Q: What is the target?

A: It is a bacterial two-component response regulator, or possibly one domain of it.

Q: The target's sequence is: MKKILIVEDQEEIRELIRVTLEFDDYDIQEAPNGDEGLRKAASFRPDLILLDVMMPGGLNGLQVCQRIKSDAALKRTKVILLTARGQEADRQAGLQAGADEYLIKPFSPLELMKVIGKVIR

The starting minibinder, 79 residues long, is: MSKEEKIELKKKEALEEFKQGRGKEQMELIEEGQEKVKESIENGDSEEVVLENIRKAKLLTKQLKLMPKILLKEVEREQ

Modelled complex:
Amino acid sequence: MKKILIVEDQEEIRELIRVTLEFDDYDIQEAPNGDEGLRKAASFRPDLILLDVMMPGGLNGLQVCQRIKSDAALKRTKVILLTARGQEADRQAGLQAGADEYLIKPFSPLELMKVIGKVIR
Amino acid sequence: MSKEEKIELKKKEALEEFKQGRGKEQMELIEEGQEKVKESIENGDSEEVVLENIRKAKLLTKQLKLMPKILLKEVEREQ
């Protein structure tokens, strides 16, 4: 059973992602911000993190991605960044931080599952 | 036109585009899911198979309810 962590501050987006993932047999955890996302990444050791770039408060998604990718305990963890439309600089920064793929918001459930399929089998 | 009026116009345009694109596609998936439920009953499939098809059909409807809410919030965030 693949383990997926959803790191997203907006409840509706988090719920759409969860509902979409429930079509398959995943072990799902959620975090509403970057700090909780890092804490749960360390304890949950997910196979995939769906990570929003723009999160208010402490760490943004680029900072979280960079910390995840530099953590040897999480070297197998894949990261899909969720970016806003028109934020090409965030896409380029995410690739530089080591993100495995990205997905532009708003996205459909089918678009989400397609990107996940590229990253995990 | 004020910034607020521009945002509301963009929301209206996005919702119309949704209805003609992703919303229409989602409705087609819902119809296909409902047909799978009907076929599994007509074929005499096991209760487990029928219930799984019903569960998946409900997920498609939940997705449709969330998609326009997310779309409109993202249009507002872009401003």

Where do they meet?

A: The site on the target spans a helix carrying Glu12, Leu16, Val19 and Phe23, and a loop and helix running from Pro106 to Glu111. The binder's second helix lies along the former, while its first helix reaches the latter. All structures and binding effects here are computed rather than measured, and may be mistaken.

Q: What does Leu60→Trp do in the binder's second helix?

A: It gives a far poorer predicted binder. Like leucine, tryptophan rests against target Phe23, and it also reaches target Leu110, but binder Gln63 loses its contact with Phe23. The bulky ring may disturb that neighbour.

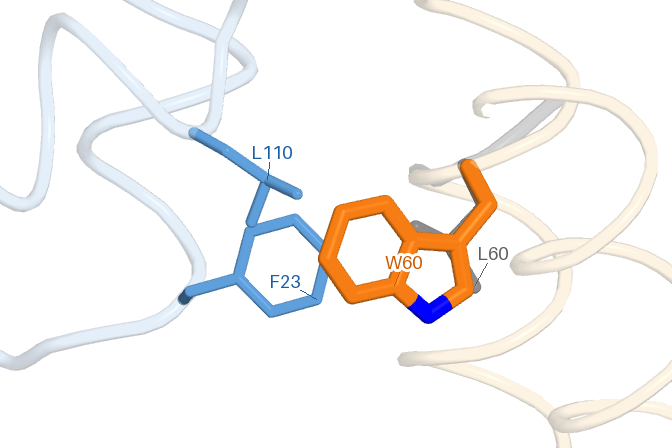
Leu60→Trp is shown with the old side chain gray, the new one orange, and target Phe23 and Leu110 blue. Only one of the repeated predictions is pictured each time, with dashes for its possible hydrogen bonds; some don't hold up in repeat predictions, and the text doesn't count them.

Q: And Ile70→Val, further along that helix?

A: Predicted affinity is higher, and this mutant becomes the current lead. Valine touches the same target residues, Glu12, Ile13 and Leu16. Binder Arg77 gains a salt bridge to target Asp9, while binder Lys73 loses one to Glu12. A smaller side chain may let the helix settle more comfortably.

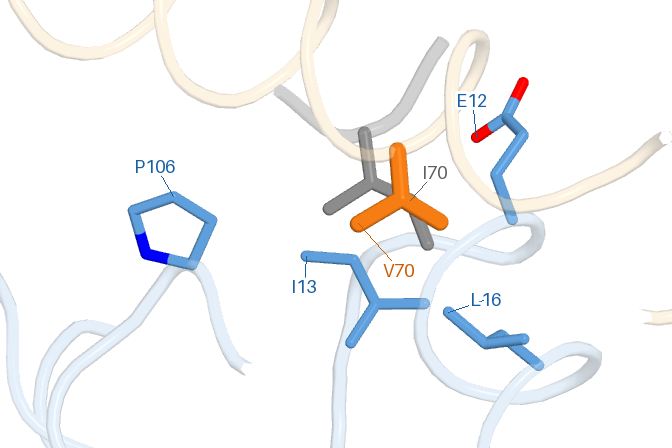
Ile70→Val is shown beside target Glu12, Ile13, Leu16 and Pro106.

Q: What about Leu29→Gln, Leu66→Pro and Leu71→Ile together?

A: The mutant is far inferior by the score, and cannot be placed reliably on the target. In the current lead, binder Leu29 meets target Leu110, and binder Leu66 covers target Glu15, Leu16 and Val19. Proline tends to break helices and glutamine is polar, so either could be responsible.

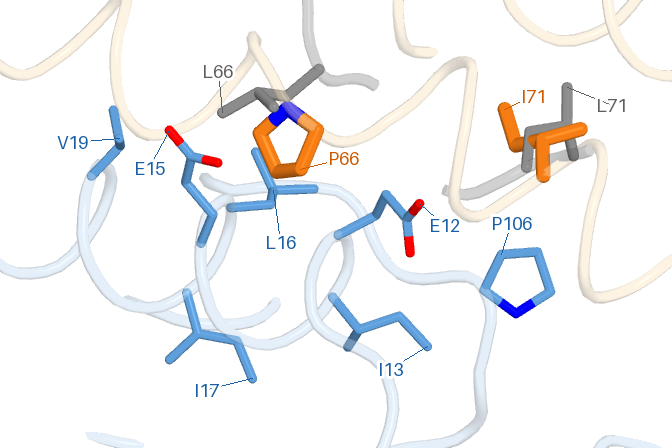
Leu66→Pro and Leu71→Ile are overlaid on the earlier pose, near target Leu16, Val19 and Pro106.

Q: How do Arg22→Phe, Lys56→Phe and Leu66→Tyr fare?

A: Predicted affinity is much lower, with no dependable arrangement of the complex. Arg22, in the binder's first helix, donates a hydrogen bond to the backbone of target Pro106 and pairs with target Glu111. Phenylalanine can do neither, though the other new rings may also fit badly.

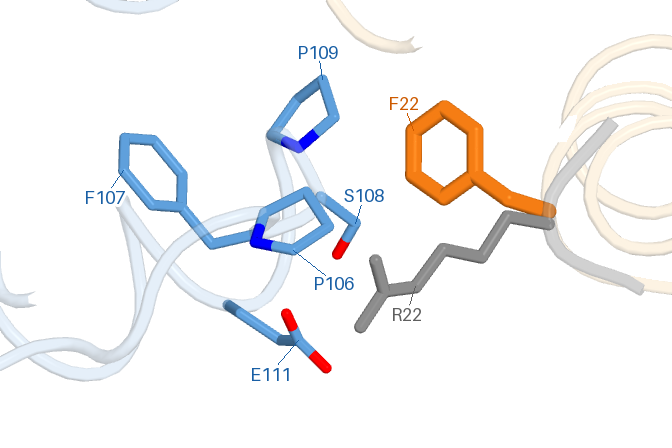
Arg22→Phe is overlaid on the earlier pose, near target Pro106, Phe107 and Glu111.

Q: What happens with Arg22→Glu, Lys62→Leu and Gln63→Leu?

A: The modelled interaction gets weaker. Binder Glu22 puts a negative charge beside target Glu111, turning a salt bridge into likely repulsion. Both leucines touch target Val19, but binder position 63 gives up its hydrogen bond to target Thr20. These effects cannot be separated here.

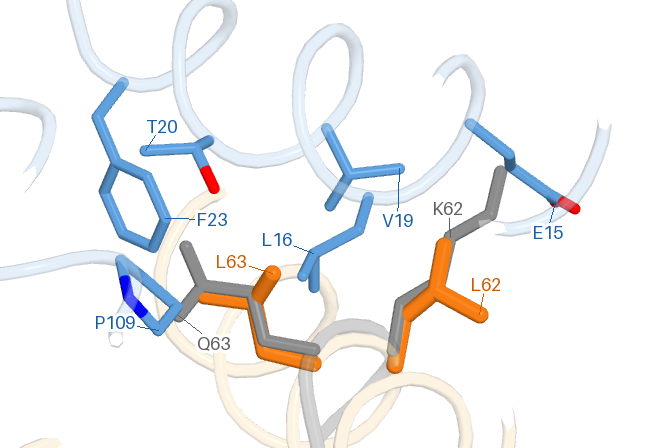
Gln63→Leu and Lys62→Leu appear with target Val19, Thr20 and Phe23.

Q: And Arg22→Tyr alone?

A: Predicted affinity is about the same, so the current lead stays. Tyrosine lies against target Phe107, Ser108 and Glu111 and hydrogen-bonds to Glu111. That appears to offset losing arginine's salt bridge and backbone bond.

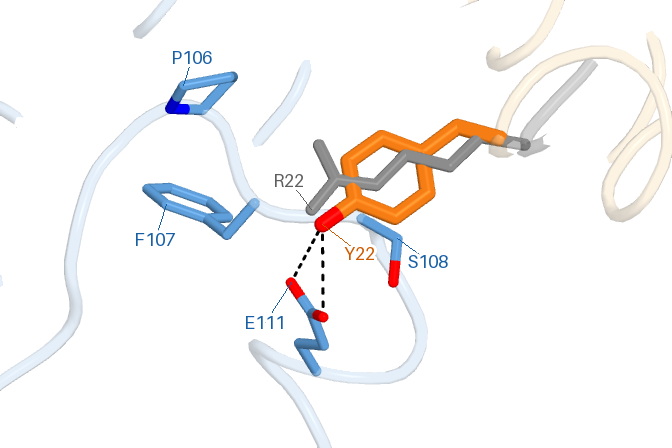
Arg22→Tyr is shown with target Pro106, Phe107, Ser108 and Glu111.

Q: What comes of Leu59→Tyr, Lys62→Val and Lys73→Leu?

A: This is a much poorer predicted binder, whose position on the target is uncertain. In the current lead, binder Leu59 contacts target Glu22 and Phe23, and the two lysines contact target Val19 and Glu12. Crowding from tyrosine, or less positive charge facing an acidic helix, could contribute.

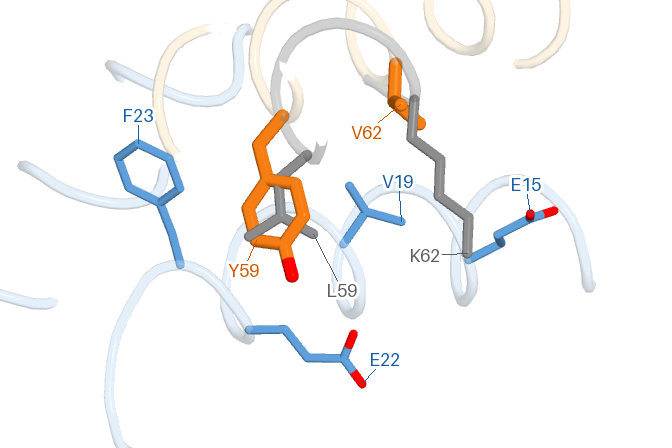
Leu59→Tyr and Lys62→Val appear near target Val19, Glu22 and Phe23.

Q: What if Arg22→Tyr, Leu60→Trp and Gln63→Leu are combined?

A: The modelled interaction gets stronger, and all three join Val70 in the current lead. Binder Tyr22 now hydrogen-bonds to the target's Pro106 backbone as well as Glu111. Binder Trp60 spans target Phe23 and Met113, and binder Leu63 sits among target Leu16, Val19, Phe23 and Pro109.

None of the earlier mutants carrying these substitutions is an improvement, which suggests that context matters. Positions 60 and 63 are a helical turn apart, so leucine may accommodate the tryptophan better than glutamine does.

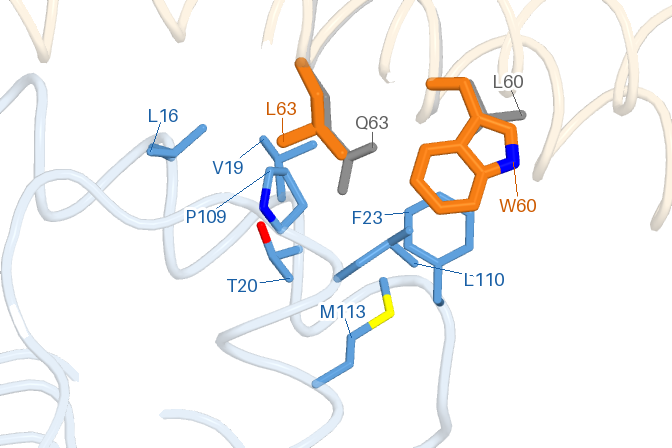
Gln63→Leu and Leu60→Trp are shown with target Val19, Phe23, Pro109 and Met113.

Q: How about Arg55→Met, Lys62→Arg and Leu71→Tyr?

A: The mutant is inferior by the score. Binder Arg62 gains a salt bridge to target Glu22, but methionine cannot keep binder Arg55's hydrogen bond to that residue's backbone. Binder Tyr22 also loses its bond to target Pro106. The losses may outweigh the new charge pair.

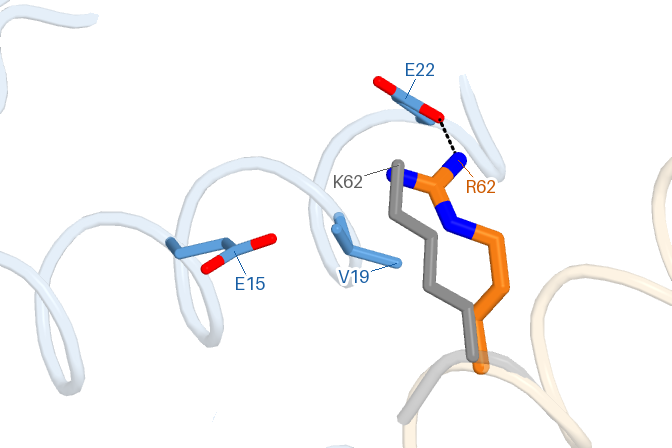
Lys62→Arg is shown beside target Glu15, Val19 and Glu22.

Q: What does Leu63→Ile do?

A: It lowers predicted affinity. Isoleucine touches the same target residues as leucine, yet binder Trp60 loses target Met113 and binder Tyr22 loses its backbone bond. Branching nearer the main chain may shift how the helix sits.

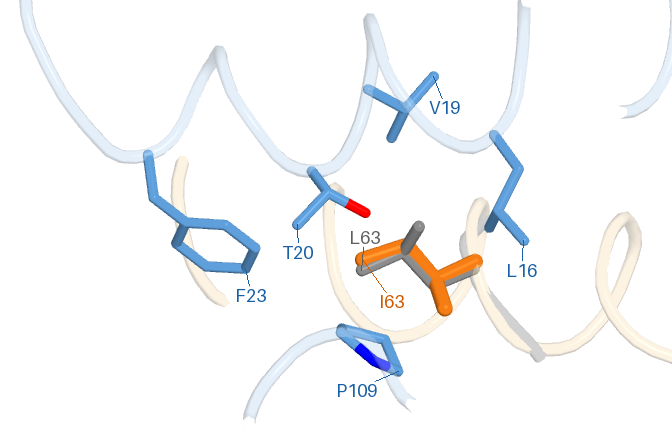
Leu63→Ile appears among target Leu16, Val19, Phe23 and Pro109.

Q: And Trp60→Leu, Leu63→Met and Val70→Ile?

A: The modelled interaction gets far weaker, and no trustworthy complex emerges. These substitutions reshape the binder's nonpolar face all the way from target Ile13 to Phe23 and Met113. All remain hydrophobic, which suggests that shape matters too.

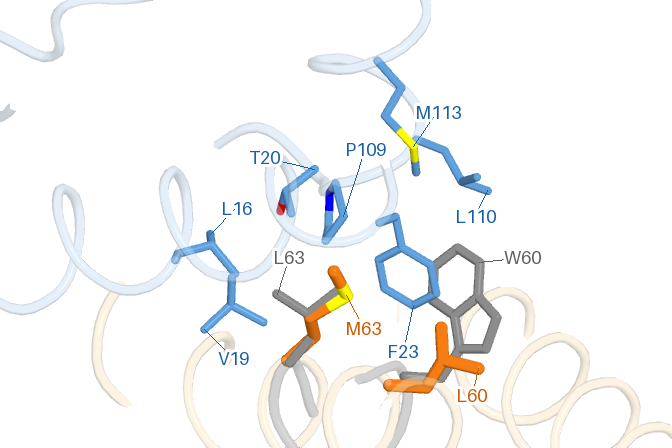
Leu63→Met and Trp60→Leu appear near target Phe23, Pro109 and Met113.

Q: What follows from Leu59→Gln, Met67→Arg and Arg77→Glu?

A: Predicted affinity is far lower, and the binder's placement is unresolved. In the current lead, binder Arg77 forms salt bridges with target Glu8, Asp9 and Asp52, which would probably repel glutamate. The other substitutions put polar groups where the binder meets target Phe23 and Pro109.

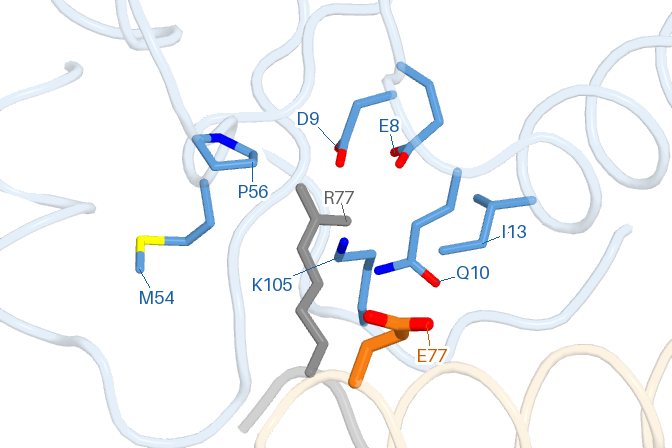
Arg77→Glu is shown with target Glu8, Asp9, Gln10 and Lys105.

Q: What about Glu17→Asp, Glu25→Leu and Arg77→Lys?

A: This mutant is far inferior by the score. The shorter aspartate loses binder Glu17's salt bridge to target Arg85, while binder Leu25 still touches target Leu110. Lysine keeps arginine's charge but none of its salt bridges, and binder Tyr22 loses target Pro106 and Phe107. Reach and geometry may matter as much as charge.

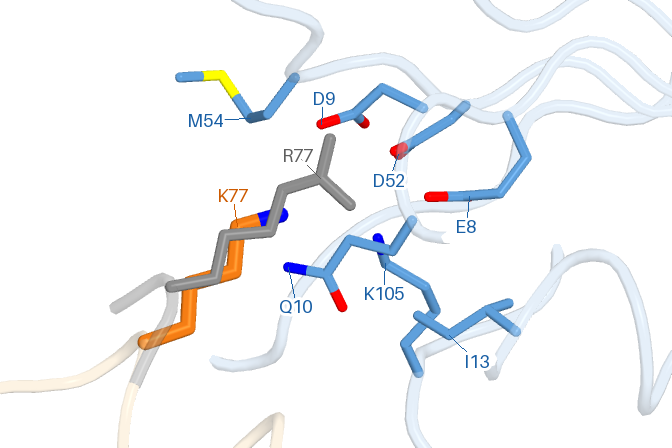
Arg77→Lys is shown with target Glu8, Asp9, Asp52 and Lys105.

Q: How do Val50→Ile, Lys58→Tyr and Pro68→Val fare?

A: They give a better predicted binder, which becomes the current lead. None of these second-helix positions touches the target consistently, before or after, so direct contacts do not explain the gain. Removing proline may steady the helix, though no mutant isolates that. Elsewhere, binder Arg77 now hydrogen-bonds to target Gln10 and pairs with target Glu12.

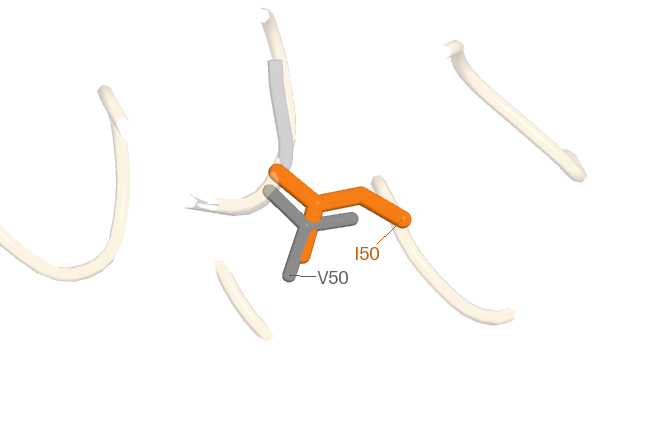
Val50→Ile is shown with no target residue close enough to draw.

Q: And Lys56→Gln, Lys73→Glu and Arg77→Val?

A: The modelled interaction weakens. Binder Gln56 still leans on target Phe23, but positions 73 and 77 both let go of target Glu12, and the bond to target Gln10 disappears. This end of the binder seems to benefit from positive charge.

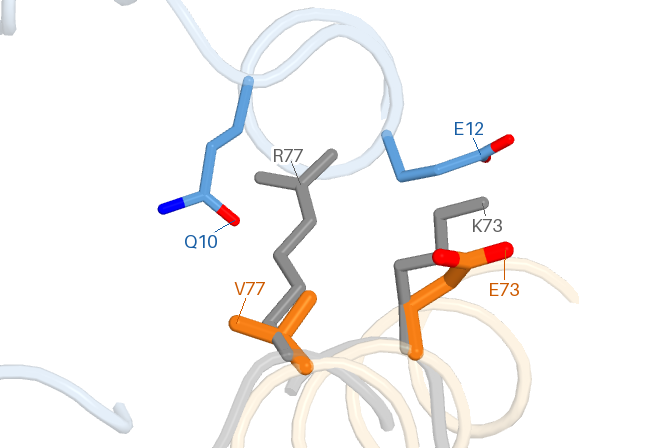
Arg77→Val and Lys73→Glu appear with target Gln10 and Glu12.

Q: What happens with Glu25→Lys, Gln26→Ala and Leu66→Met?

A: Predicted affinity is much lower. Binder Lys25 keeps the contact with target Leu110, and Ala26 loses only a glancing one with target Pro109. Methionine trades target Val19 for Glu12, while binder Tyr22 shifts from target Pro106 and Phe107 toward Pro109 and Leu110. Either rearrangement could be costly.

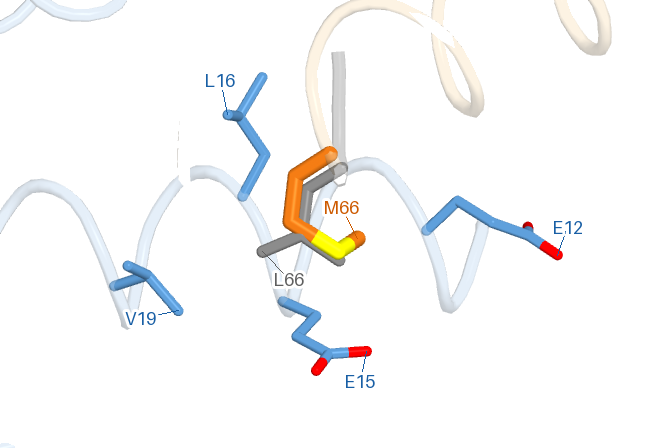
Leu66→Met is shown beside target Glu12, Glu15, Leu16 and Val19.

Q: What if Tyr22→Arg, Trp60→Leu and Leu63→Gln restore those starting residues?

A: The result is a far poorer predicted binder. The salt bridge to target Glu111 and the hydrogen bond to target Thr20 return, but the contact with target Met113 goes, and binder Arg22 sits near the like-charged target Arg85. This supports the value of the three lead residues as a set.

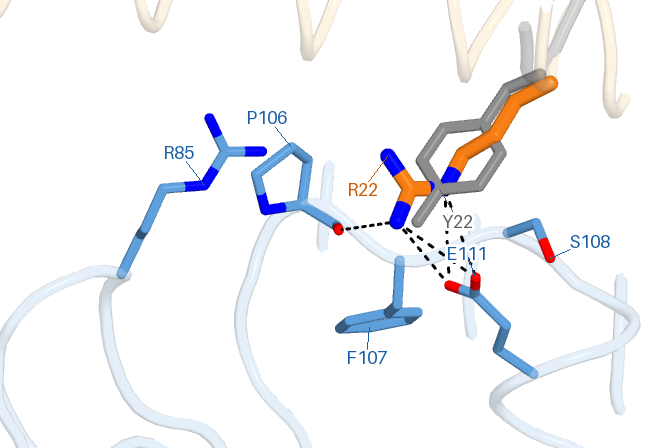
Tyr22→Arg is shown with target Arg85, Pro106, Phe107 and Glu111.

Q: What does Glu25→Ser do?

A: The mutant is about level by the score, and is not carried forward. Serine no longer reaches target Leu110, so that contact from the binder's first helix seems to contribute little.

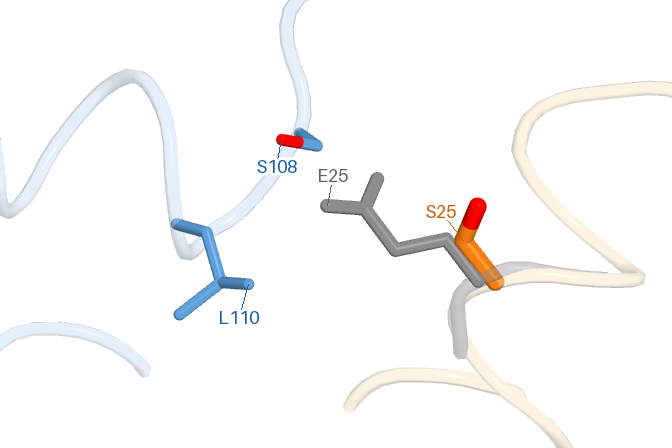
Glu25→Ser appears near target Ser108 and Leu110.

Q: And Leu59→Arg?

A: It is inferior by the score. Arginine keeps the contacts with target Glu22 and Phe23 and adds Val19. However, binder Arg55 loses its backbone bond to target Glu22, binder Val70 loses target Leu16, and binder Arg77 loses its salt bridge to target Glu12. A long, charged side chain here may nudge the whole helix.

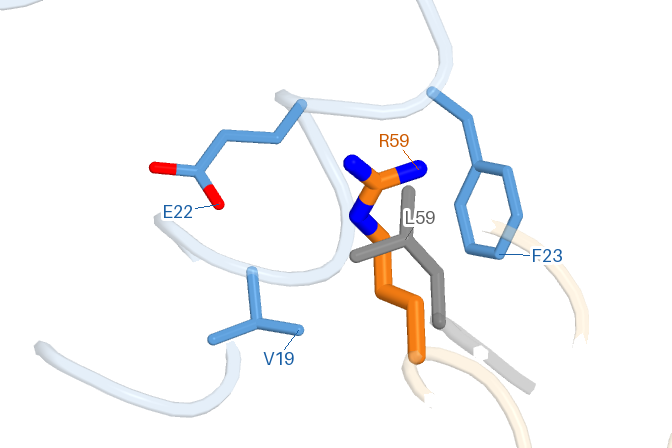
Leu59→Arg is shown beside target Val19, Glu22 and Phe23.

Q: Which design is best overall?

A: It is the one carrying Arg22→Tyr, Val50→Ile, Lys58→Tyr, Leu60→Trp, Gln63→Leu, Pro68→Val and Ile70→Val. It is a far better predicted binder than the start, with a confidently modelled interface.

Its sequence is: MSKEEKIELKKKEALEEFKQGYGKEQMELIEEGQEKVKESIENGDSEEVILENIRKAYLWTKLLKLMVKVLLKEVEREQ

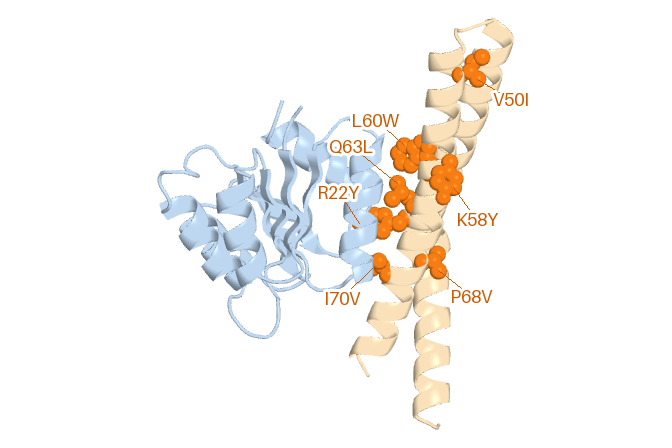
The final complex is shown with the target pale blue, the binder pale orange, and side chains that differ from the start as orange spheres.

Q: What does this target want from a binder?

A: The predictions favor a closely fitted nonpolar face on the binder's second helix. Leu59, Trp60 and Leu63 surround target Phe23, binder Met67 meets target Pro109, and binder Leu66 and Val70 cover target Leu16. Leucine is preferred to isoleucine at 63, and valine to isoleucine at 70. Tryptophan at 60 is favored only in company with Leu63 and Tyr22.

Around that face, they favor polar anchors. Binder Tyr22 bonds to target Pro106 and Glu111, binder Arg55 to the backbone of target Glu22, and the positive binder Lys73 and Arg77 face target Glu12.

They argue against arginine at 59 and tryptophan at 60 on its own. Less certainly, since these come from combined substitutions, they disfavor proline within the second helix, acidic residues at 22, 73 or 77, and lysine in place of Arg77.